# Minibinder mutations at the interface with caspase recruitment domain family member 18

The target is caspase recruitment domain family member 18.

Target sequence: MPAPARGAMADQLLFKKRRIFIHSVGAGTINALLDCLLEDRVISQEDMNKVRDENDTVMDKARVLIDLVIGKGPEACRKFIRHLCEEDPPLASKMGLRKGKGEGFNLMSKQSLYLEFGCDFFTCLAS

Starting binder sequence: DLMQIIRLMMKLERLYDRLHNLLIERNRMEYRDEDLEEDIRITMSMIRYNVPIFNTMLREYLAAQ

Predicted starting complex, target first:
Amino acid sequence: MPAPARGAMADQLLFKKRRIFIHSVGAGTINALLDCLLEDRVISQEDMNKVRDENDTVMDKARVLIDLVIGKGPEACRKFIRHLCEEDPPLASKMGLRKGKGEGFNLMSKQSLYLEFGCDFFTCLAS
Amino acid sequence: DLMQIIRLMMKLERLYDRLHNLLIERNRMEYRDEDLEEDIRITMSMIRYNVPIFNTMLREYLAAQ
């Protein structure tokens, strides 16, 4: 079995951030996420009712929601993270999930990469 | 000596390949992954450390020819 691709699968990544989500999310964001996930068919109406009706506190609703999404697999988690970044950017940033403009080193061609670090052999491309 | 230079050149080539692949992976993702960012930082640090060493070894070897 080959090693997983670089960058964690979305469910593994979301699981690492589970505690932060549960302890930080507000009711408004939970409701927005439920609406988005129902529209995307990530969750069923039954799932939505379970999160809303069977849990008394915001934290319990958050716990049930994130665990439900993690259990549905990586694609569900990818959609969850996308919606979270859109619906609650400050929370997504707190969870370390939002790309920031301070992500300095950008993708470039391999040739440009050689030039960037100044290695004499690779930068001159001498034969 | 020449063998040390060749070994370091090969190490650098692997580091550049690794960095390029990590940047491709980051560019494809819709969201940030802290482990990926750390891998990028480590790989860049290894290149930055080894490039001046390689350049010095290569320059001195060529001057001695």
């Amino acid at each position: 079995m080959p090693a997983p691709a670089r960058g964690a699968m979305a469910d593994q990544l979301l699981f690492k951030k589970r505690r932060i989500f549960i302890h930080s999310v507000g009711a408004g964001t939970i409701n927005a996420l439920l609406d988005c996930l129902l529209e995307d068919r990530v969750i069923s109406q039954e799932d939505m009712n379970k999160v809303r009706d069977e849990n008394d506190t915001v934290m319990d609703k958050a716990r049930v929601l994130i665990d439900l999404v993690i259990g549905k697999g990586p694609e569900a988690c990818r959609k969850f993270i996308r919606h979270l970044c859109e619906e609650d950017p400050p929370l997504a940033s707190k969870m370390g999930l939002r790309k920031g403009k301070g992500e300095g080193f950008n993708l470039m061609s391999k040739q440009s990469l050689y030039l960037e670090f100044g290695c004499d052999f690779f930068t001159c491309l001498a034969s | 000596d020449l063998m040390q230079i060749i070994r370091l050149m090969m190490k650098l080539e692997r580091l550049y390949d690794r960095l390029h692949n990590l940047l491709i992976e980051r560019n494809r993702m819709e969201y940030r992954d802290e482990d990926l960012e750390e891998d990028i930082r480590i790989t860049m640090s290894m290149i930055r450390y080894n490039v001046p060493i390689f350049n010095t070894m290569l320059r001195e070897y060529l001057a001695a020819q």

All structures and binding effects described here are computed predictions, not measurements.

## The first helix and connecting loop

Mutating L to Y at position 12, R to M at position 26 and R to S at position 32 yields a far looser predicted binder. Originally, binder L12 only grazes the target, R26 hydrogen-bonds to the target F105 backbone, and R32 forms a salt bridge with target E103. The variant cannot be placed reliably, so the cause is unresolved.

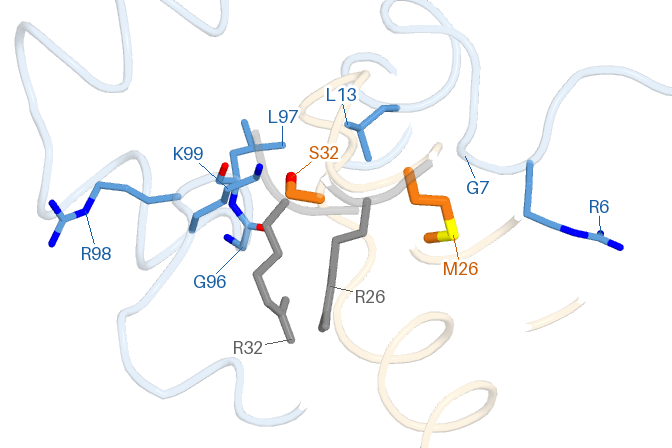
R to S at position 32 and R to M at position 26, overlaid on the earlier pose, with old side chains gray, new ones orange and target residues, including G96 to K99, blue. In every panel, a dashed line is a polar contact in that particular model; only those that persist from model to model count as bonds in the text.

The variant carrying Y to F at position 16, R to F at position 26 and E to R at position 38 outperforms the starting design in predicted binding and is carried forward. Binder F16 stays against target L113, Y114 and F117 while exchanging F122 for C119. Binder F26 replaces a hydrogen bond to target F105 with packing, and R38 makes no lasting contact. Better nonpolar burial is a plausible reason.

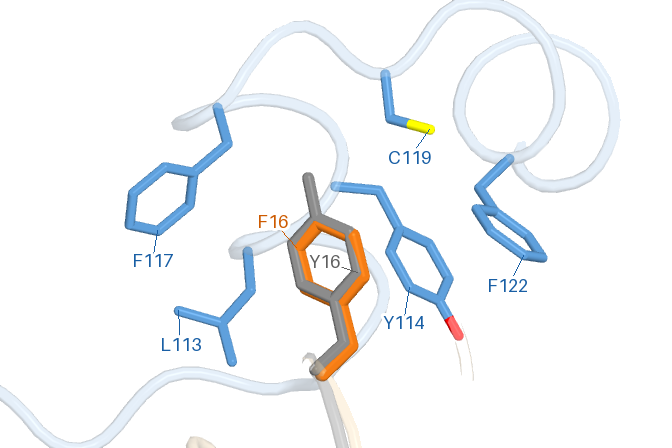
Y to F at position 16, with target L113, Y114, F117, C119 and F122.

Under H to R at position 20, I to R at position 24 and Y to Q at position 31, the modelled interface becomes far weaker. No dependable pose emerges. The arginines may be repelled near target K110, and glutamine may poorly replace a ring resting on target L13, R78 and I81.

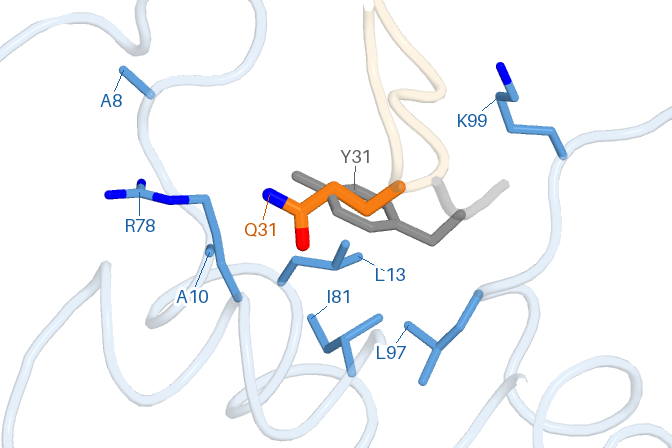
Y to Q at position 31, with target L13, R78 and I81.

## The far end of the second helix

Mutating F to L at position 54 leaves predicted binding about where it was, and F54 is retained. The ring lies against target C119 and F121, whereas leucine only brushes C119. New packing of binder E13 and F16 against target F122 may compensate.

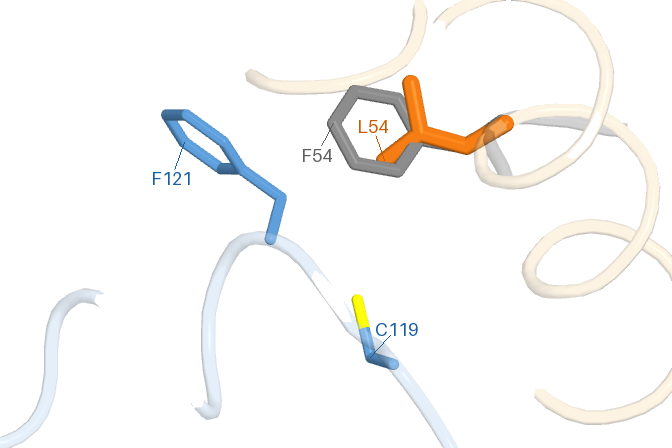
F to L at position 54, with target C119 and F121.

## The helix end beside target F105

Reverting F to R at position 26 weakens predicted affinity. Arginine regains its hydrogen bond to the target F105 backbone, but binder positions 26, 37 and 40 stop packing against that residue, and N27 loses its bond to it. This suggests that F26 contributes to the earlier gain by organizing a cluster around the target's ring.

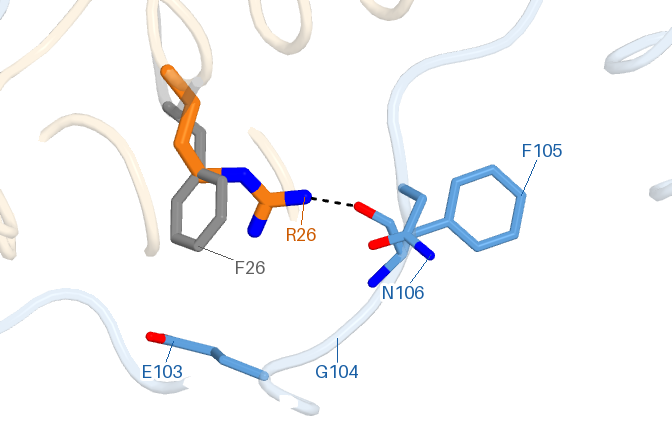
F to R at position 26, with target E103 to N106.

Mutating R to K at position 14, N to E at position 27 and M to Q at position 29 yields a much looser predicted binder. Its placement is uncertain. Beforehand, binder R14 has no stable contact, N27 hydrogen-bonds to the target F105 backbone, and M29 touches target G7. Glutamate lacks asparagine's hydrogen-bond donor, which is one possible cause.

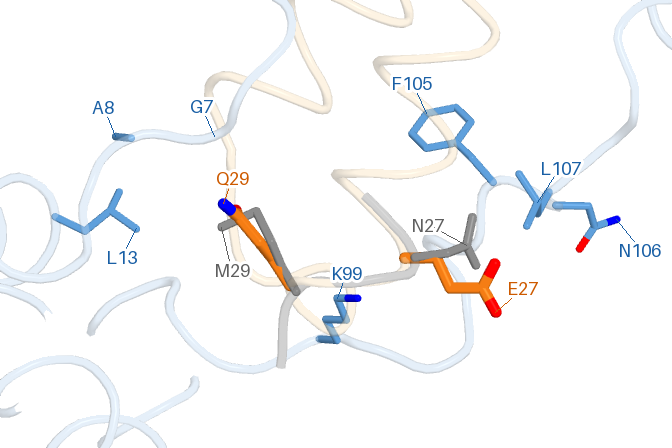
N to E at position 27 and M to Q at position 29, overlaid on the earlier pose, with target G7, K99, F105 and L107.

The variant carrying N to Q at position 27 underperforms the best design so far in predicted binding. Glutamine still touches target L107 but loses the bond to the F105 backbone. Since the amide is preserved, the extra length probably misplaces it.

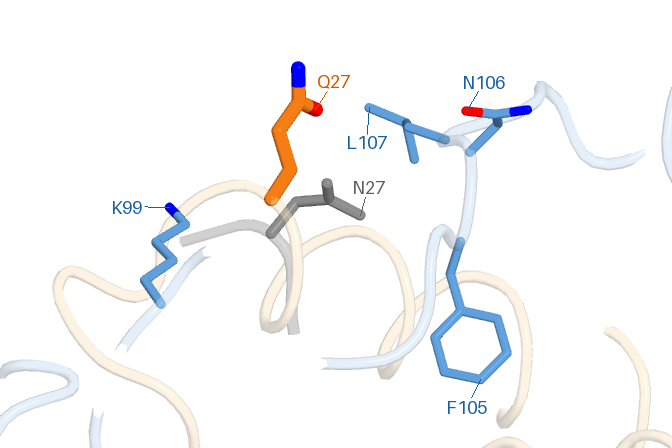
N to Q at position 27, with target F105 and L107.

Under F to G at position 26, the interface is expected to weaken. The binder's backbone bond to target K99 survives, but F105 loses its packing with binder positions 26 and 37 and its bond to N27. As with arginine, the missing ring appears responsible, and glycine may also loosen the helix.

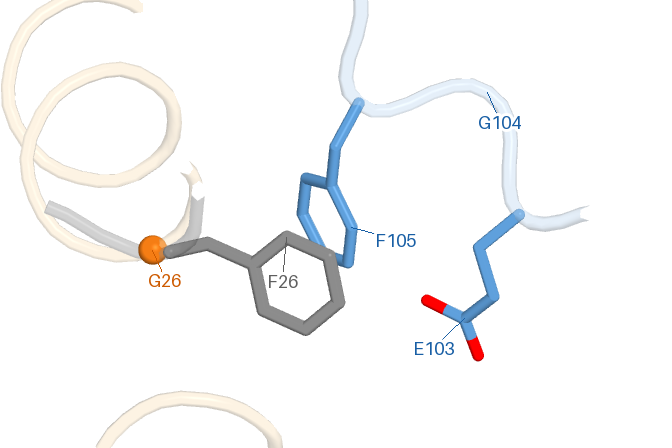
F to G at position 26, with target E103, G104 and F105.

## The loop and the start of the second helix

Together, Y to F at position 31, R to A at position 32 and E to M at position 37 shift predicted binding very favorably, and all are carried forward. Binder F31 remains against target L13, R78 and I81, trading A10 for R82. Binder A32 gives up the salt bridge to target E103 but keeps its backbone bond to L97. Binder M37 still touches target F105 without placing a negative charge near E103. Relieved repulsion may help, although no mutation is tested separately.

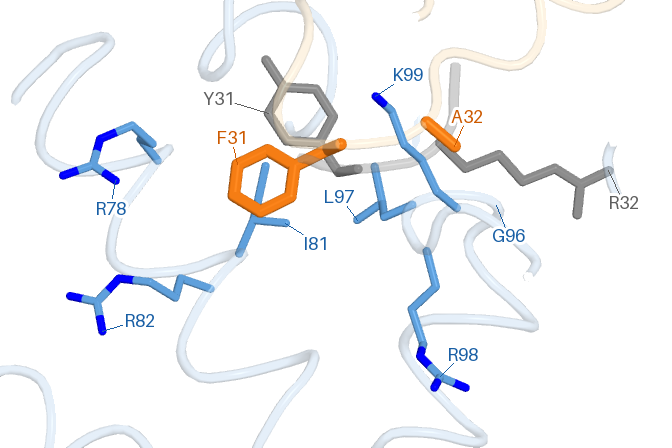
Y to F at position 31 and R to A at position 32, with target R78, I81, R82 and L97.

Mutating E to Q at position 30 sharply weakens predicted affinity. This loop glutamate forms a salt bridge with target R78, and the variant has no reliable pose. Glutamine is similar in size but neutral, which points to the charge as important.

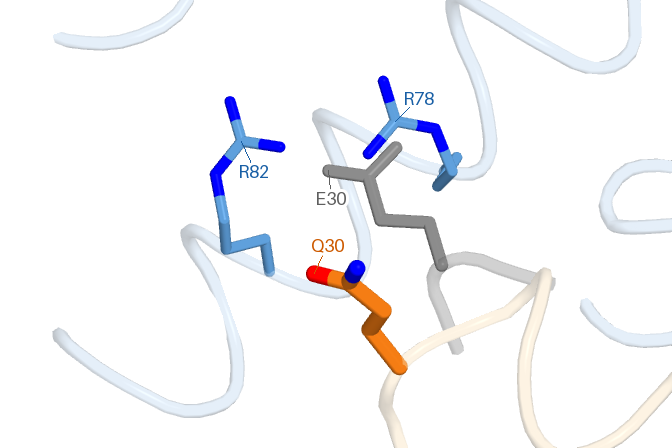
E to Q at position 30, with target R78 and R82.

Mutating D to L at position 33, E to Y at position 34 and V to L at position 51 yields a far looser modelled binder. Beforehand, binder D33 bonds to the target A8 backbone, E34 pairs with target K17, and V51 touches target C119. Removing the carboxylates may cost polar anchors, but no trustworthy structure confirms this.

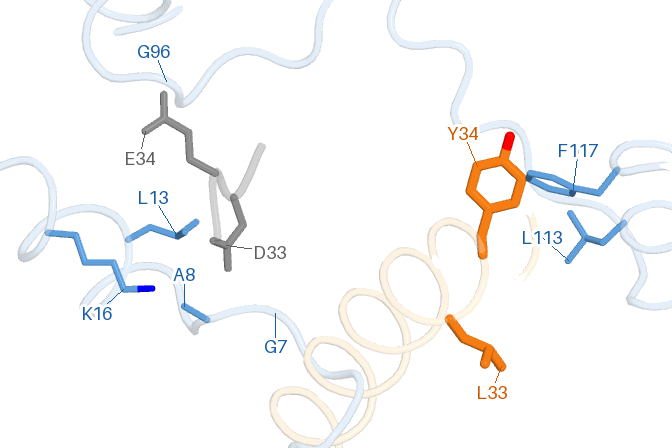
E to Y at position 34 and D to L at position 33, overlaid on the earlier pose, with target A8, L13, K16 and G96.

## The helix faces and adjoining loop

The variant carrying L to V at position 23 falls far short of the best design so far in predicted binding. From the first helix, leucine spans target F105 and L113, while valine reaches only F105. Its shorter reach and lower helix propensity may both contribute.

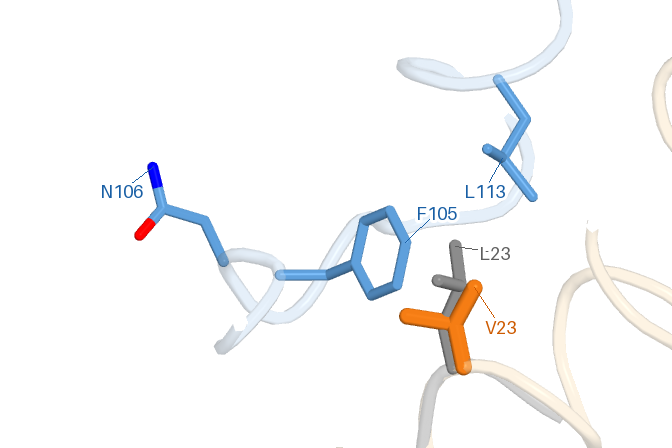
L to V at position 23, with target F105, N106 and L113.

Under M to K at position 44, the modelled interface becomes stronger, and the mutation is kept. On the second helix, lysine preserves methionine's contact with target F117 and adds packing and a hydrogen bond at the G104 backbone. Its hydrocarbon stem apparently substitutes for methionine while its amine supplies a polar anchor.

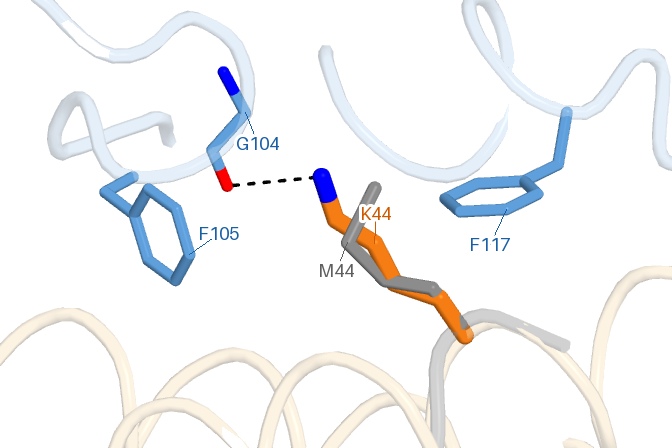
M to K at position 44, with target G104, F105 and F117.

Combining M to G at position 9, K to A at position 44 and Y to W at position 61 shifts predicted binding very unfavorably. Binder G9 scarcely reaches target F121, which methionine covered, and A44 keeps target F117 but loses G104. Position 61 makes no persistent contact in either form. Either shortened side chain could explain the drop.

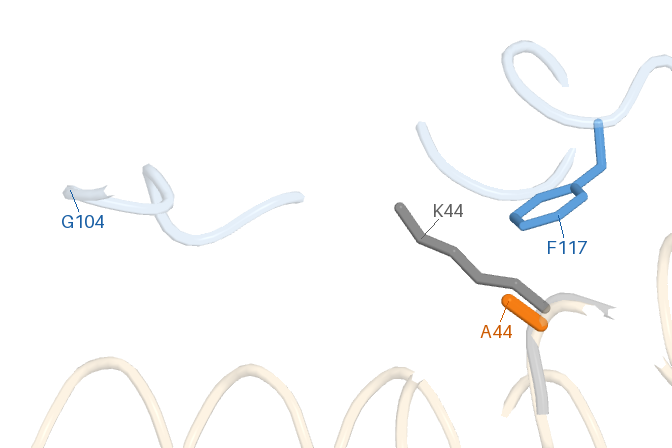
K to A at position 44, with target G104 and F117.

On its own, E to Y at position 34 greatly weakens predicted affinity. Tyrosine still rests against target G96 but cannot form the salt bridge with K17. That charge pair therefore seems important, and its loss may also underlie the earlier result with Y34.

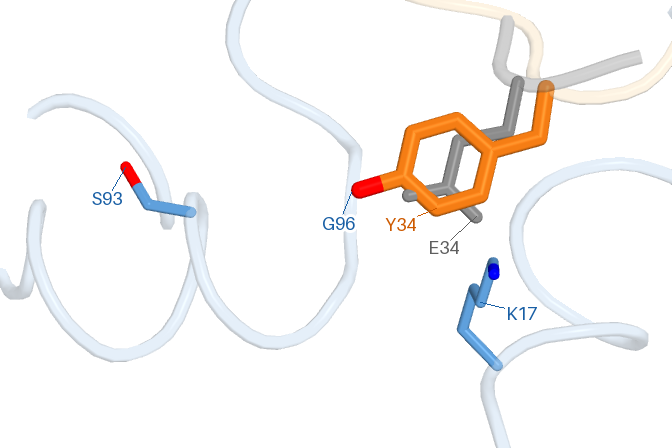
E to Y at position 34, with target K17, S93 and G96.

Mutating I to W at position 24, A to Q at position 32 and N to F at position 55 yields a much looser predicted binder. Binder W24 keeps the contact with target L107. Binder Q32 exchanges backbone pairing with target L97 for bonds to the R98 and G100 backbones. Binder F55 touches target C119 but forfeits hydrogen bonds to the G118 and D120 backbones. The lost bonds may outweigh the new contacts, though the effects cannot be separated.

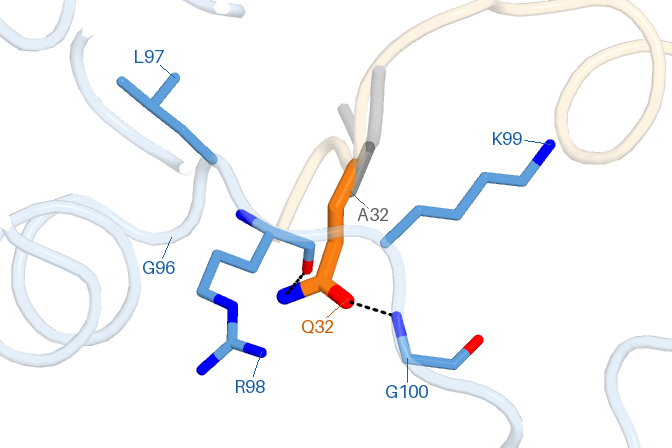
A to Q at position 32, with target G96 to G100.

## The whole interface

The best design overall carries F16, F26, F31, A32, M37, R38 and K44, and is predicted to bind far better than the start, with a confidently modelled interface.

Final binder sequence: DLMQIIRLMMKLERLFDRLHNLLIEFNRMEFADEDLMRDIRITKSMIRYNVPIFNTMLREYLAAQ

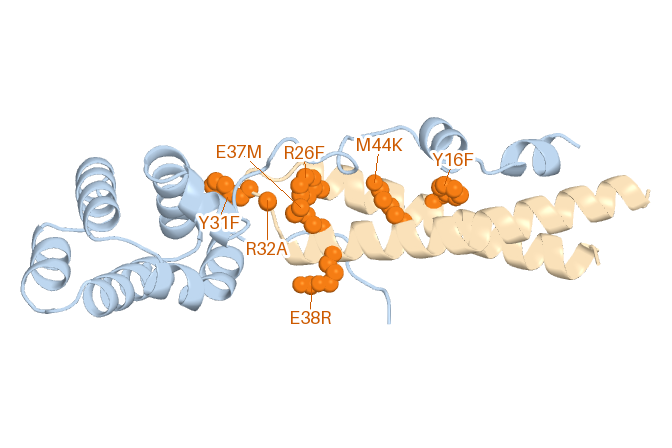
The final complex, with the target pale blue, the binder pale orange and side chains that differ from the start as orange spheres.

The predictions favor nonpolar side chains around target F105, L113 and F117: an aromatic ring at binder position 26 and leucine's reach at 23, accompanied by F16 and M37. In the loop, F31 covers target L13 and I81, while A32 pairs with the target L97 backbone. Support for F16, F31, A32 and M37 comes only from combined mutations.

They also favor well-placed polar groups: glutamates at binder positions 30 and 34 facing target R78 and K17, and asparagine at 27 and lysine at 44 bonding to the target backbone. Binder D33 and N55 probably serve similarly, while position 54 tolerates leucine. The predictions argue against neutralizing those glutamates, shortening L23, lengthening N27 or removing the ring at position 26.